User: The binder covers a mixed surface: one face of a helix, the neighbouring strands and a nearby loop, with acidic side chains set among greasy, aromatic and a few basic ones. It belongs to a DUF3662 domain-containing protein from Acanthopleuribacteraceae.
Target sequence: MFARFSKKPITIKELSEQVVRQVKRNAQTLMHRQVYYRYIEVFLSEADFEYWLPFRDQLIEQLKQELSRQIMNKDEPYQPVLDIFRAENNKTHISGGF
The binder is an antibody Fv, numbered by simple count along each chain.
Starting heavy and light chains: VH: EVQLQQSGPVLVKPGASVKISCKASGYDFTYEKMHWVRQSNGKSLEWIGRIKPRRGRVSYKHNFKDKASLTVDKSSSTAYMELHSLTSEDSAVYYCARDDFKYWGQGTTLTVSS VL: QAVVTQESALTTSPGETVTLTCRSSTGPITDDNGANWVQEKPDHLFTGLIAGATTRVPGVPARFSGSLIGDKAALTITGAQTEDEAIYFCALYDDNDWVFGGGTKLTVL

Here is the predicted structure of the unmutated complex.
């Protein structure tokens, strides 16, 4: 690891892992089916938000692709609405709703 | 360019309700939280609350939760704040702000006078 | 409930370095609290300067910097200019609330 990268922004890999974990953790069982968040809110630290702001749409698309890959529905692709906000507490976290 | 255009000044009597608007342009309205803040006595700033436009989810400062009602109209990219049961102590300039206070509206002066 | 304290007024001169501070009654300020710094110029012109204690808002001049120093948040203007004469507010996020300080009036003579 190079010392010049000690203050790296959150990577897509790190963020994807957090998003997928939160979505799976909060999945609900309804009528013998898994129900996942329809709405996902990604809160980024100030520094990460400013870094990703020029790439917001690409970041959203890559997160959606990873969610679709890891949340397998043979009959219905998983296509949540995903928003990215600044975290008021300057800590990256994920929330969602059905 | 991002703009937040607020409705004009309001003069009302105690006990009235008013609705202040904040029309946003220059960005996707659903991408950002909208905050409301008031400035009393020309110096003091108080955070009132914020709304997330996509689903209309609100959070209020405790002392404003019965005073203010925040809503949005996504089709017109407009945020609203309704203020209830006004008293002279509610006389202030009211602002909308986005990006956690990076961009601000021009303010709406509310005067509550008997 | 948090009380956010700032200097009421400071005076500086063009070219000087000046530091404004922000303190919370609930304890040391960390990057969990902000601080967010906002400038008010005459006729209610509000502009965000710093977020997350240290992150300069895009388009804000490089002479503005934010930091955490001891228990406080600080806004430093390196090489103050006459147009920096304004009121500066610190906003802190704590327990799902934003609390503003009373503002510091900066005079540049």
């Amino acid at each position: 690891m190079f010392a010049r990268f000690s203050k790296k922004p959150i990577t897509i890999k790190e963020l994807s892992e957090q998003v997928v974990r939160q979505v799976k953790r909060n999945a609900q069982t309804l009528m013998h089916r898994q129900v996942y968040y329809r709405y996902i809110e990604v809160f980024l630290s100030e520094a990460d938000f400013e870094y990703w702001l020029p790439f917001r749409d690409q970041l959203i698309e890559q997160l959606k692709q990873e969610l679709s890959r890891q949340i397998m529905n043979k009959d219905e692709p998983y296509q949540p609405v995903l928003d990215i906000f600044r975290a008021e507490n300057n800590k990256t976290h994920i929330s969602g709703g059905f | 360019e991002v703009q937040l255009q607020q409705s004009g000044p309001v003069l009302v009597k105690p006990g009235a309700s008013v609705k202040i608007s904040c029309k946003a342009s220059g960005y996707d309205f659903t991408y950002e939280k909208m905050h409301w803040v008031r400035q009393s006595n020309g110096k003091s700033l108080e955070w009132i609350g914020r709304i997330k436009p996509r689903r209309g989810r609100v959070s209020y400062k405790h002392n404003f939760k019965d005073k203010a009602s925040l809503t949005v109209d996504k089709s017109s990219s407009t945020a609203y704040m309704e203020l209830h049961s006004l008293t002279s102590e509610d006389s202030a300039v009211y602002y909308c702000a986005r990006d956690d206070f990076k961009y601000w509206g021009q303010g709406t002066t509310l005067t509550v006078s008997s | 409930q948090a009380v956010v304290t700032q200097e009421s007024a400071l005076t500086t001169s063009p070219g000087e370095t000046v530091t404004l501070t922000c303190r919370s009654s609930t304890g040391p300020i960390t990057d969990d609290n902000g601080a967010n710094w906002v400038q008010e110029k005459p006729d209610h012109l509000f502009t965000g300067l710093i977020a997350g204690a240290t992150t300069r808002v895009p388009g804000v001049p490089a002479r503005f910097s934010g930091s955490l120093i001891g228990d406080k948040a600080a806004l430093t203007i390196t090489g103050a200019q006459t147009e920096d004469e304004a009121i500066y507010f610190c906003a802190l996020y704590d327990d799902n609330d934003w609390v503003f300080g009373g503002g510091t009036k900066l005079t540049v003579l």
What stands behind the answers?

Advisor: Structures and outcomes alike are computed: a model scores predicted interfaces, and nothing here is measured. The starting design is the first incumbent.

User: Trial 1 is heavy R54Y. Arg54, in CDR-H2, packs on the target's Val81 and Asp83 and forms a salt bridge with Asp83. How does tyrosine do?

Advisor: It is far inferior by the score, so the incumbent stays. The model finds no dependable placement for Tyr54. Losing the charge that faces Asp83 may matter, but no contacts confirm it.

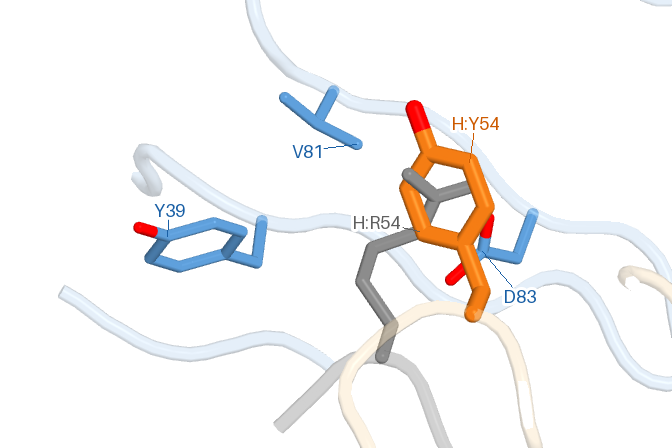
Heavy R54Y near target Tyr39, Val81 and Asp83, with the old side chain gray, the new one orange and the target blue. Only one of the repeated predictions is pictured each time, with dashes for its possible hydrogen bonds; the discussion ignores those that don't recur across predictions.

User: Trial 2 pairs light G52R with light Y93F. Gly52, in CDR-L2, only grazes the target's Glu46 and Asn90; Tyr93, in CDR-L3, packs on Glu88 and Asn89. What happens?

Advisor: The pair is predicted to be damaging, and the incumbent stays. Neither new side chain is placed reliably, so the contacts give no reason and the blame can't be divided.

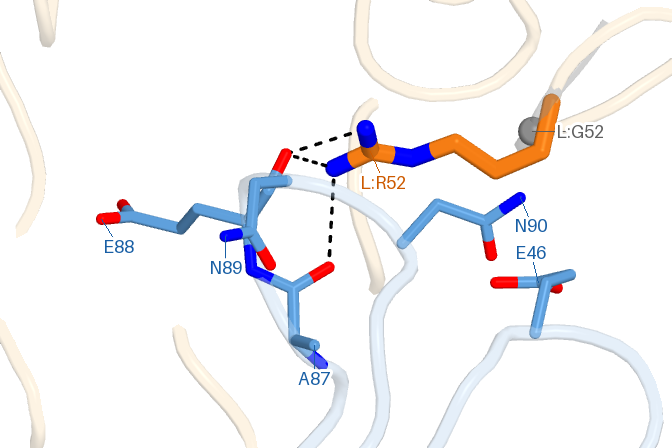
Light G52R near target Glu46, Ala87, Glu88, Asn89 and Asn90.

User: Trial 3 joins heavy R54P to light T55R. Arg54 has the Val81 and Asp83 contacts already described; light Thr55, in CDR-L2, packs on the target's Glu46. And the result?

Advisor: This pair comes out ahead in the prediction and becomes the incumbent. Pro54 packs on Asp83 and Phe85, while light Arg55 stays against Glu46. Neighbouring heavy Arg55 now pairs with Asp83, which probably makes up for the lost arginine. The trial doesn't separate the two swaps.

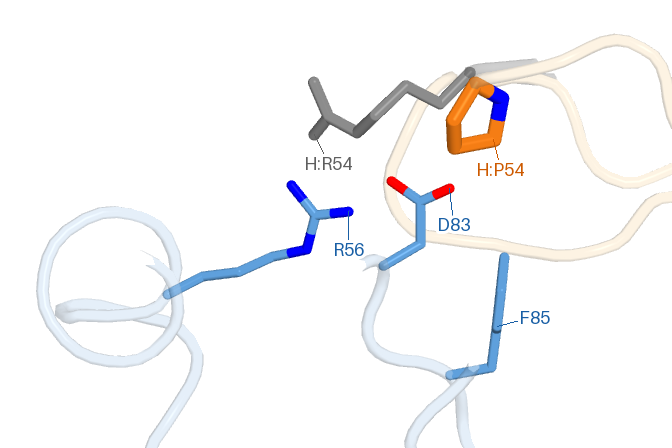
Heavy R54P near target Arg56, Asp83 and Phe85, with the old binder laid onto the new pose.

User: Trial 4 is heavy Y31I alone. Tyr31, in CDR-H1, packs on the target's Leu53 and Arg56. Does isoleucine change much?

Advisor: It is predicted to be tolerated, with no real change, so the incumbent stays. Ile31 touches the same two residues. Leu53 probably accepts either side chain because both are largely hydrophobic.

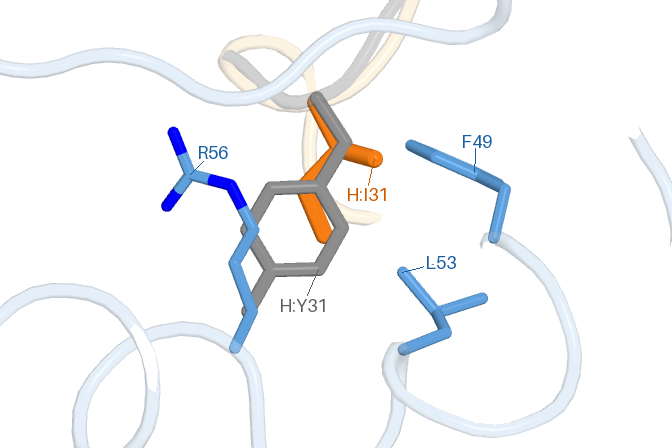
Heavy Y31I near target Phe49, Leu53 and Arg56.

User: Trial 5 combines heavy R57H and heavy D100P. Arg57, in CDR-H2, packs on and hydrogen-bonds to the target's Tyr39 and pairs with Glu41. Asp100, in CDR-H3, makes only slight contact with Ala87 and Glu88. Where does that land?

Advisor: It is superior by the score, and both swaps are carried forward. His57 keeps its packing on Tyr39 but loses the Glu41 salt bridge; Pro100 rests on Arg86. One likely help is that proline removes a negative charge near Glu88, though the swaps aren't tested apart.

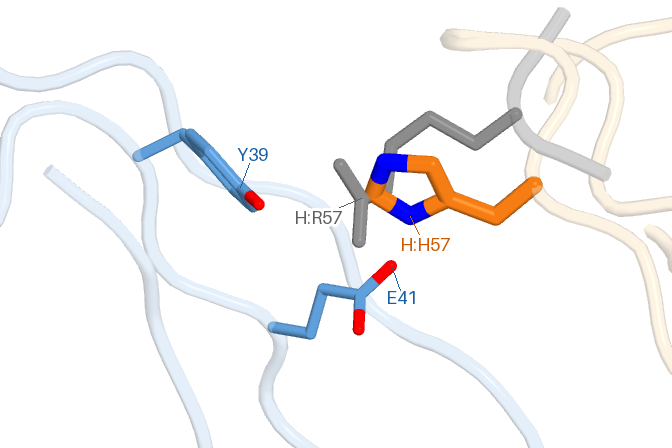
Heavy R57H near target Tyr39 and Glu41.

User: Trial 6 has three swaps: heavy E32Q, heavy K33R and light D31E. In CDR-H1, Glu32 packs on the target's Phe49 and pairs with Arg86, while Lys33 packs on Phe85, hydrogen-bonds to the backbone of Arg86 and pairs with Glu88. Light Asp31, in CDR-L1, just brushes Asn89 and Asn90. What does the model say?

Advisor: The score hardly moves, and the incumbent stays. Gln32 still packs on Phe49 and hydrogen-bonds to Arg86. Arg33 packs on Phe85, Arg86 and Glu88 and keeps the backbone bond; light Glu31 still only brushes the asparagines. These are conservative swaps, which likely explains the small effect.

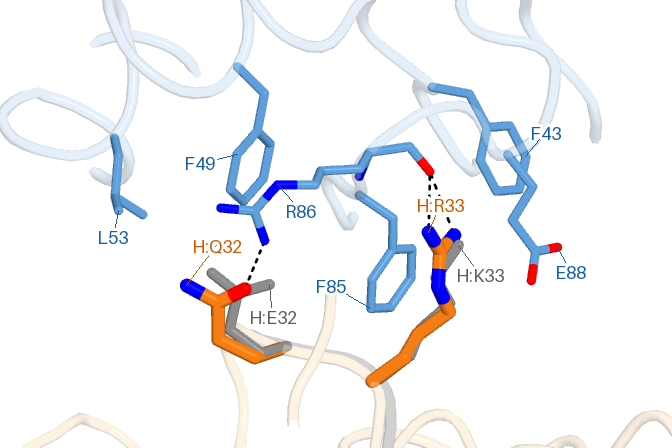
Heavy E32Q and K33R near target Phe43, Phe49, Leu53, Phe85, Arg86 and Glu88.

User: Trial 7 brings heavy K52H and light A51H. Lys52, in CDR-H2, pairs with the target's Glu41 and packs on Phe85; light Ala51, a framework residue, packs on Glu46. Do histidines suit these places?

Advisor: Together they come out behind in the prediction, and the incumbent stays. Heavy His52 hydrogen-bonds to Glu41 and packs on Phe43 and Phe85; light His51 hydrogen-bonds to Glu46. Histidine is mostly uncharged at neutral pH, so it probably answers Glu41 less well than lysine.

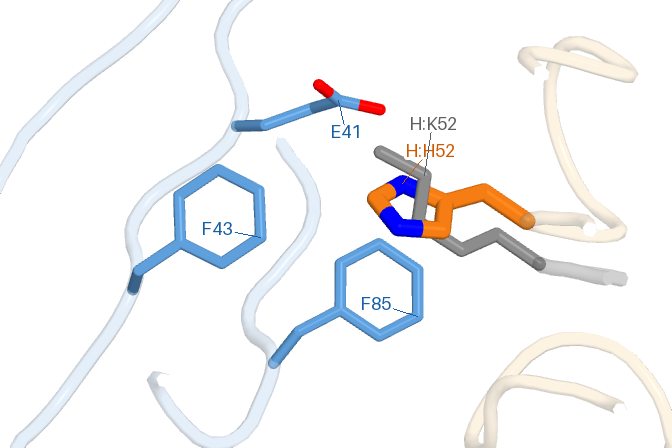
Heavy K52H near target Glu41, Phe43 and Phe85.

User: Trial 8 returns to Lys52, with the same contacts, as heavy K52W, and adds light G52D. Light Gly52 now barely reaches the target's Asn90. What is the verdict?

Advisor: The combination is far inferior by the score, so the incumbent holds. Neither new residue gets a trustworthy placement. Tryptophan brings no positive charge for Glu41, a plausible part of the loss.

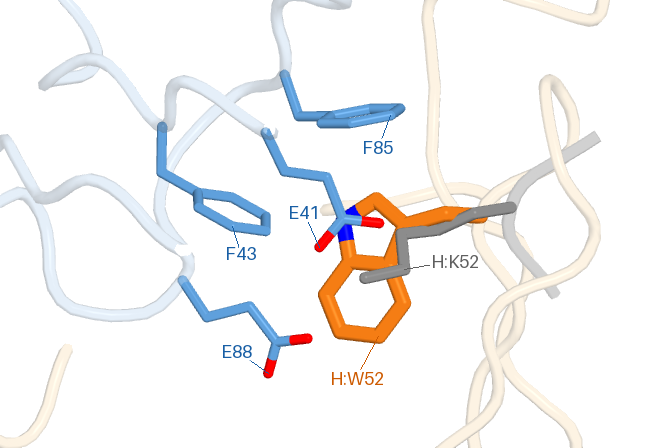
Heavy K52W near target Glu41, Phe43, Phe85 and Glu88.

User: Trial 9 is light R55T by itself. Light Arg55 packs on the target's Glu46, Ala47 and Glu50. What does threonine do?

Advisor: It is predicted to be advantageous, and Thr55 joins the incumbent. Threonine touches only Glu46, and heavy Arg50 loses a salt bridge with Glu88, so the contacts don't explain the gain. It does suggest that R54P, rather than T55R, helps in trial 3.

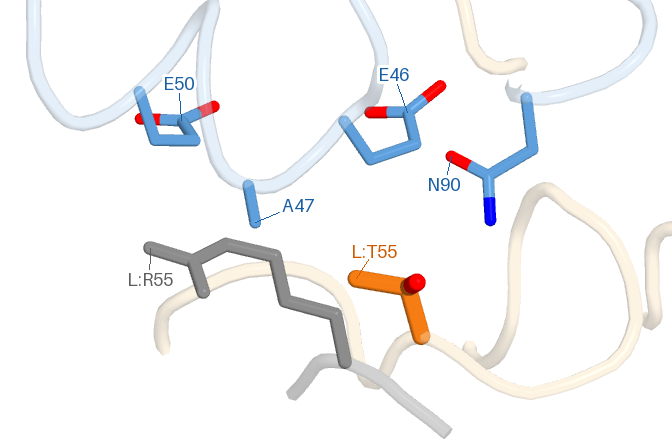
Light R55T near target Glu46, Ala47, Glu50 and Asn90.

User: Trial 10 unites heavy K33H and heavy K52V. Lys33 packs on the target's Phe85, bonds to the Arg86 backbone and pairs with Glu88; Lys52 packs on Glu41 and Phe85 and pairs with Glu41. How do they score?

Advisor: Much worse: the pair is predicted to be strongly damaging, and the incumbent remains. The model can't settle either side chain. Valine leaves Glu41 without its positive partner, a likely but unisolated cost.

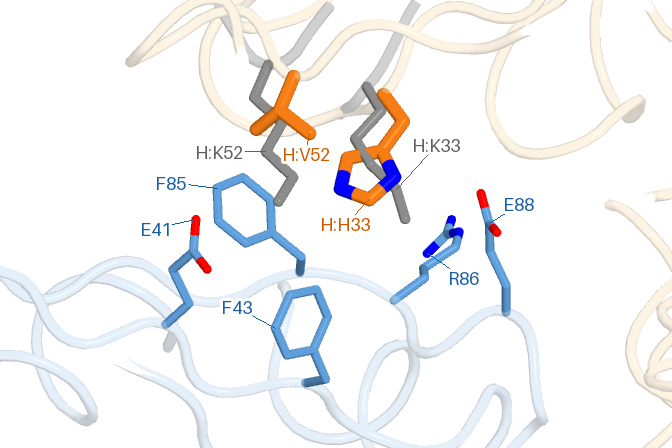
Heavy K33H and K52V near target Glu41, Phe43, Phe85, Arg86 and Glu88.

User: Trial 11 is light Y93F alone. Tyr93 packs on the target's Glu88. Does its hydroxyl matter?

Advisor: Apparently not: the swap is predicted to be tolerated, level with the incumbent, which stays. Phe93 packs on Glu88 just as before, probably because the aromatic ring is retained. That makes G52R the likelier culprit in trial 2, though the surrounding design differs.

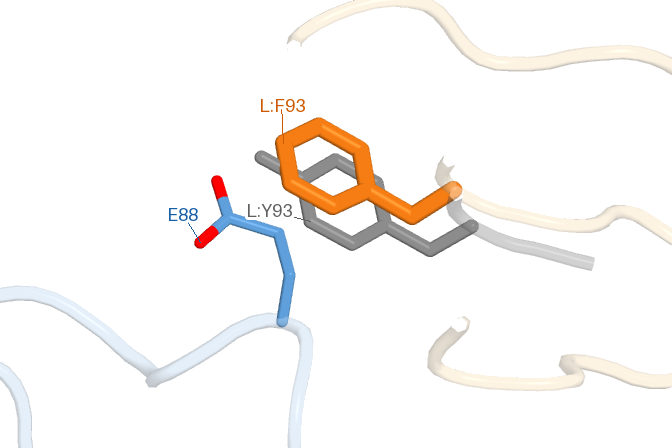
Light Y93F near target Glu88.

User: Trial 12 groups heavy Y31W, heavy E32D and light A51R. Tyr31 packs on the target's Leu53 and Arg56, Glu32 packs on Phe49 and pairs with Arg86, and light Ala51 packs on Glu46. What follows?

Advisor: The trio is inferior by the score, and the incumbent stays. Trp31 keeps both contacts, and light Arg51 pairs with Glu46 and Glu50 but sits near the like charge of Arg86. Asp32 barely touches Arg86; its shorter side chain is one probable weakness.

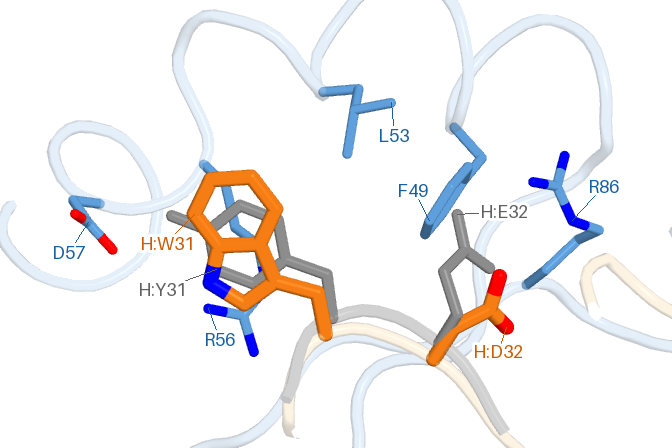
Heavy Y31W and E32D near target Phe49, Leu53, Arg56, Asp57 and Arg86.

User: Trial 13 is all heavy chain: D28Y, H57R and P100Y. Asp28, in CDR-H1, has no steady target contact; His57 packs on the target's Tyr39, and Pro100 on Glu46 and Arg86. Which way does it go?

Advisor: It falls far behind in the prediction, so the incumbent stays. Yet Tyr28 packs on Leu53, Arg57 adds a salt bridge with Glu41, and Tyr100 adds hydrogen bonds to Glu46 and the Ala87 backbone. These contacts don't explain the loss, and more of them evidently doesn't guarantee a better score.

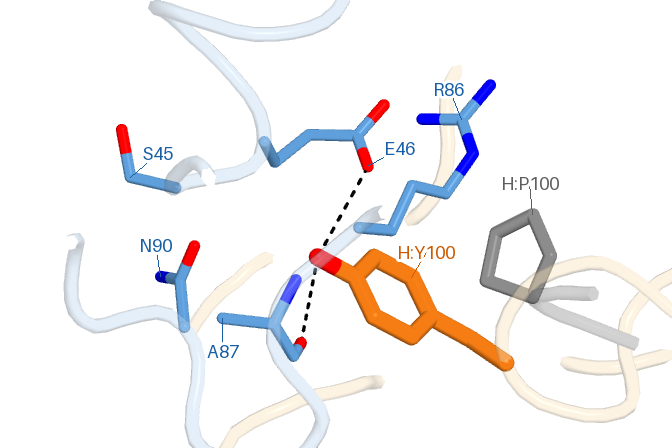
Heavy P100Y near target Ser45, Glu46, Arg86, Ala87 and Asn90.

User: Trial 14 puts heavy K52I with heavy P54D. Lys52 packs on the target's Glu41 and Phe85 and pairs with Glu41; Pro54 packs on Asp83 and Phe85. What is the outcome?

Advisor: The pair is far inferior by the score, and the incumbent stays. No reliable pose emerges for either. Isoleucine can't pair with Glu41, and aspartate brings negative charge towards Asp83; either could contribute.

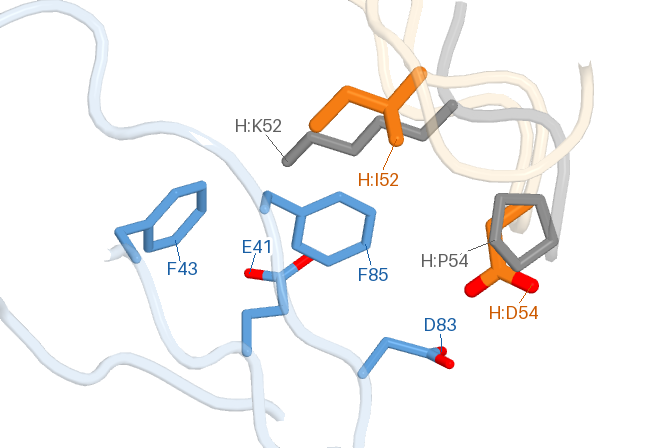
Heavy K52I and P54D near target Glu41, Phe43, Asp83 and Phe85.

User: Trial 15 takes heavy E32F, heavy K33M and light Y93F. Glu32 packs on the target's Phe49 and pairs with Arg86; Lys33 packs on Phe85, bonds to the Arg86 backbone and pairs with Glu88; light Tyr93 packs on Glu88. Is that a fair trade?

Advisor: It is predicted to be advantageous, and all three swaps enter the incumbent. Phe32 packs on Phe49 and Leu53, Met33 on Phe43, Phe85 and Glu88, and light Phe93 on Glu88 and Asn89. Greasy side chains probably suit this greasy patch, while heavy Arg50 now pairs with Glu88. Individual credit stays open.

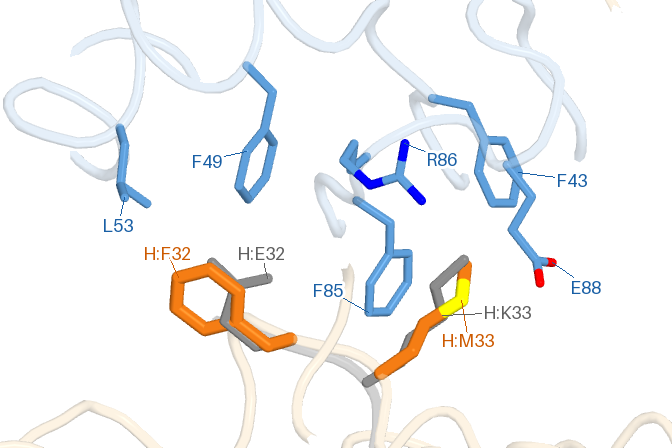
Heavy E32F and K33M near target Phe43, Phe49, Leu53, Phe85, Arg86 and Glu88.

User: Trial 16 couples heavy H57Y with heavy D99R. His57 packs on the target's Tyr39; Asp99, in CDR-H3, pairs with Arg86. What now?

Advisor: The pair is far inferior by the score, and the incumbent stays. Tyr57 loses Tyr39 and barely meets Glu41. Arg99 pairs with Glu46 and Glu50 but crowds Arg86, where like charges likely repel.

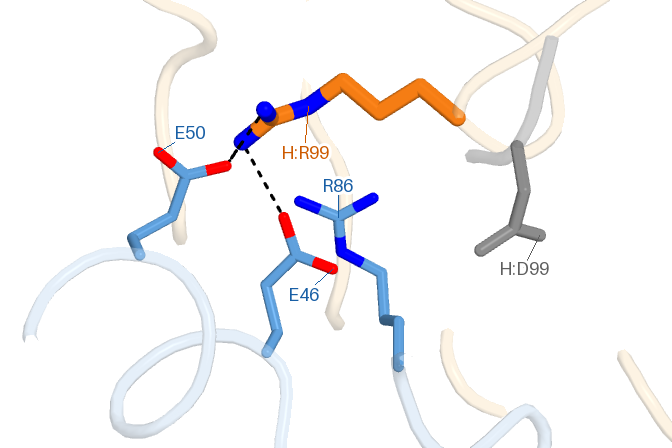
Heavy D99R near target Glu46, Glu50 and Arg86.

User: Which design finishes best?

Advisor: The one set in trial 15, which is far superior to the start by the score. It carries heavy E32F, K33M, R54P, R57H and D100P, plus light Y93F.
Final heavy and light chains: VH: EVQLQQSGPVLVKPGASVKISCKASGYDFTYFMMHWVRQSNGKSLEWIGRIKPPRGHVSYKHNFKDKASLTVDKSSSTAYMELHSLTSEDSAVYYCARDPFKYWGQGTTLTVSS VL: QAVVTQESALTTSPGETVTLTCRSSTGPITDDNGANWVQEKPDHLFTGLIAGATTRVPGVPARFSGSLIGDKAALTITGAQTEDEAIYFCALFDDNDWVFGGGTKLTVL

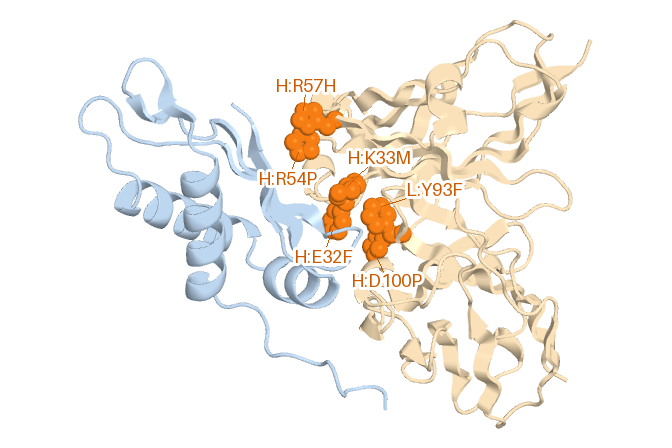
The whole final complex, with the target pale blue, the binder pale orange and the side chains that differ from the start as orange spheres.

User: So what does this target want from a binder?

Advisor: The predictions favor a greasy centre with charges matched around it. Heavy 32 and 33 do best as phenylalanine and methionine, over Phe43, Phe49, Leu53 and Phe85, though they are tested only together with light Y93F. Heavy 31 accepts tyrosine or isoleucine against Leu53. Heavy 52 favors lysine facing Glu41: histidine, tryptophan, valine and isoleucine all lose, though always alongside another swap. Keeping Asp99 opposite Arg86 looks wise, as does Arg50 near Glu88.

At heavy 54, compact proline beats arginine in a paired trial, tyrosine alone fails badly, and aspartate fails in company. Histidine at 57 and proline at 100 arrive together, and the trials replacing them do badly, again in mixed company. On the light chain, 93 needs an aromatic ring but not a hydroxyl, threonine beats arginine at 55, and small Ala51 and Gly52 are best left alone. Above all, avoid placing like charge against Arg86 or Asp83, and don't trade a good fit for a longer list of contacts.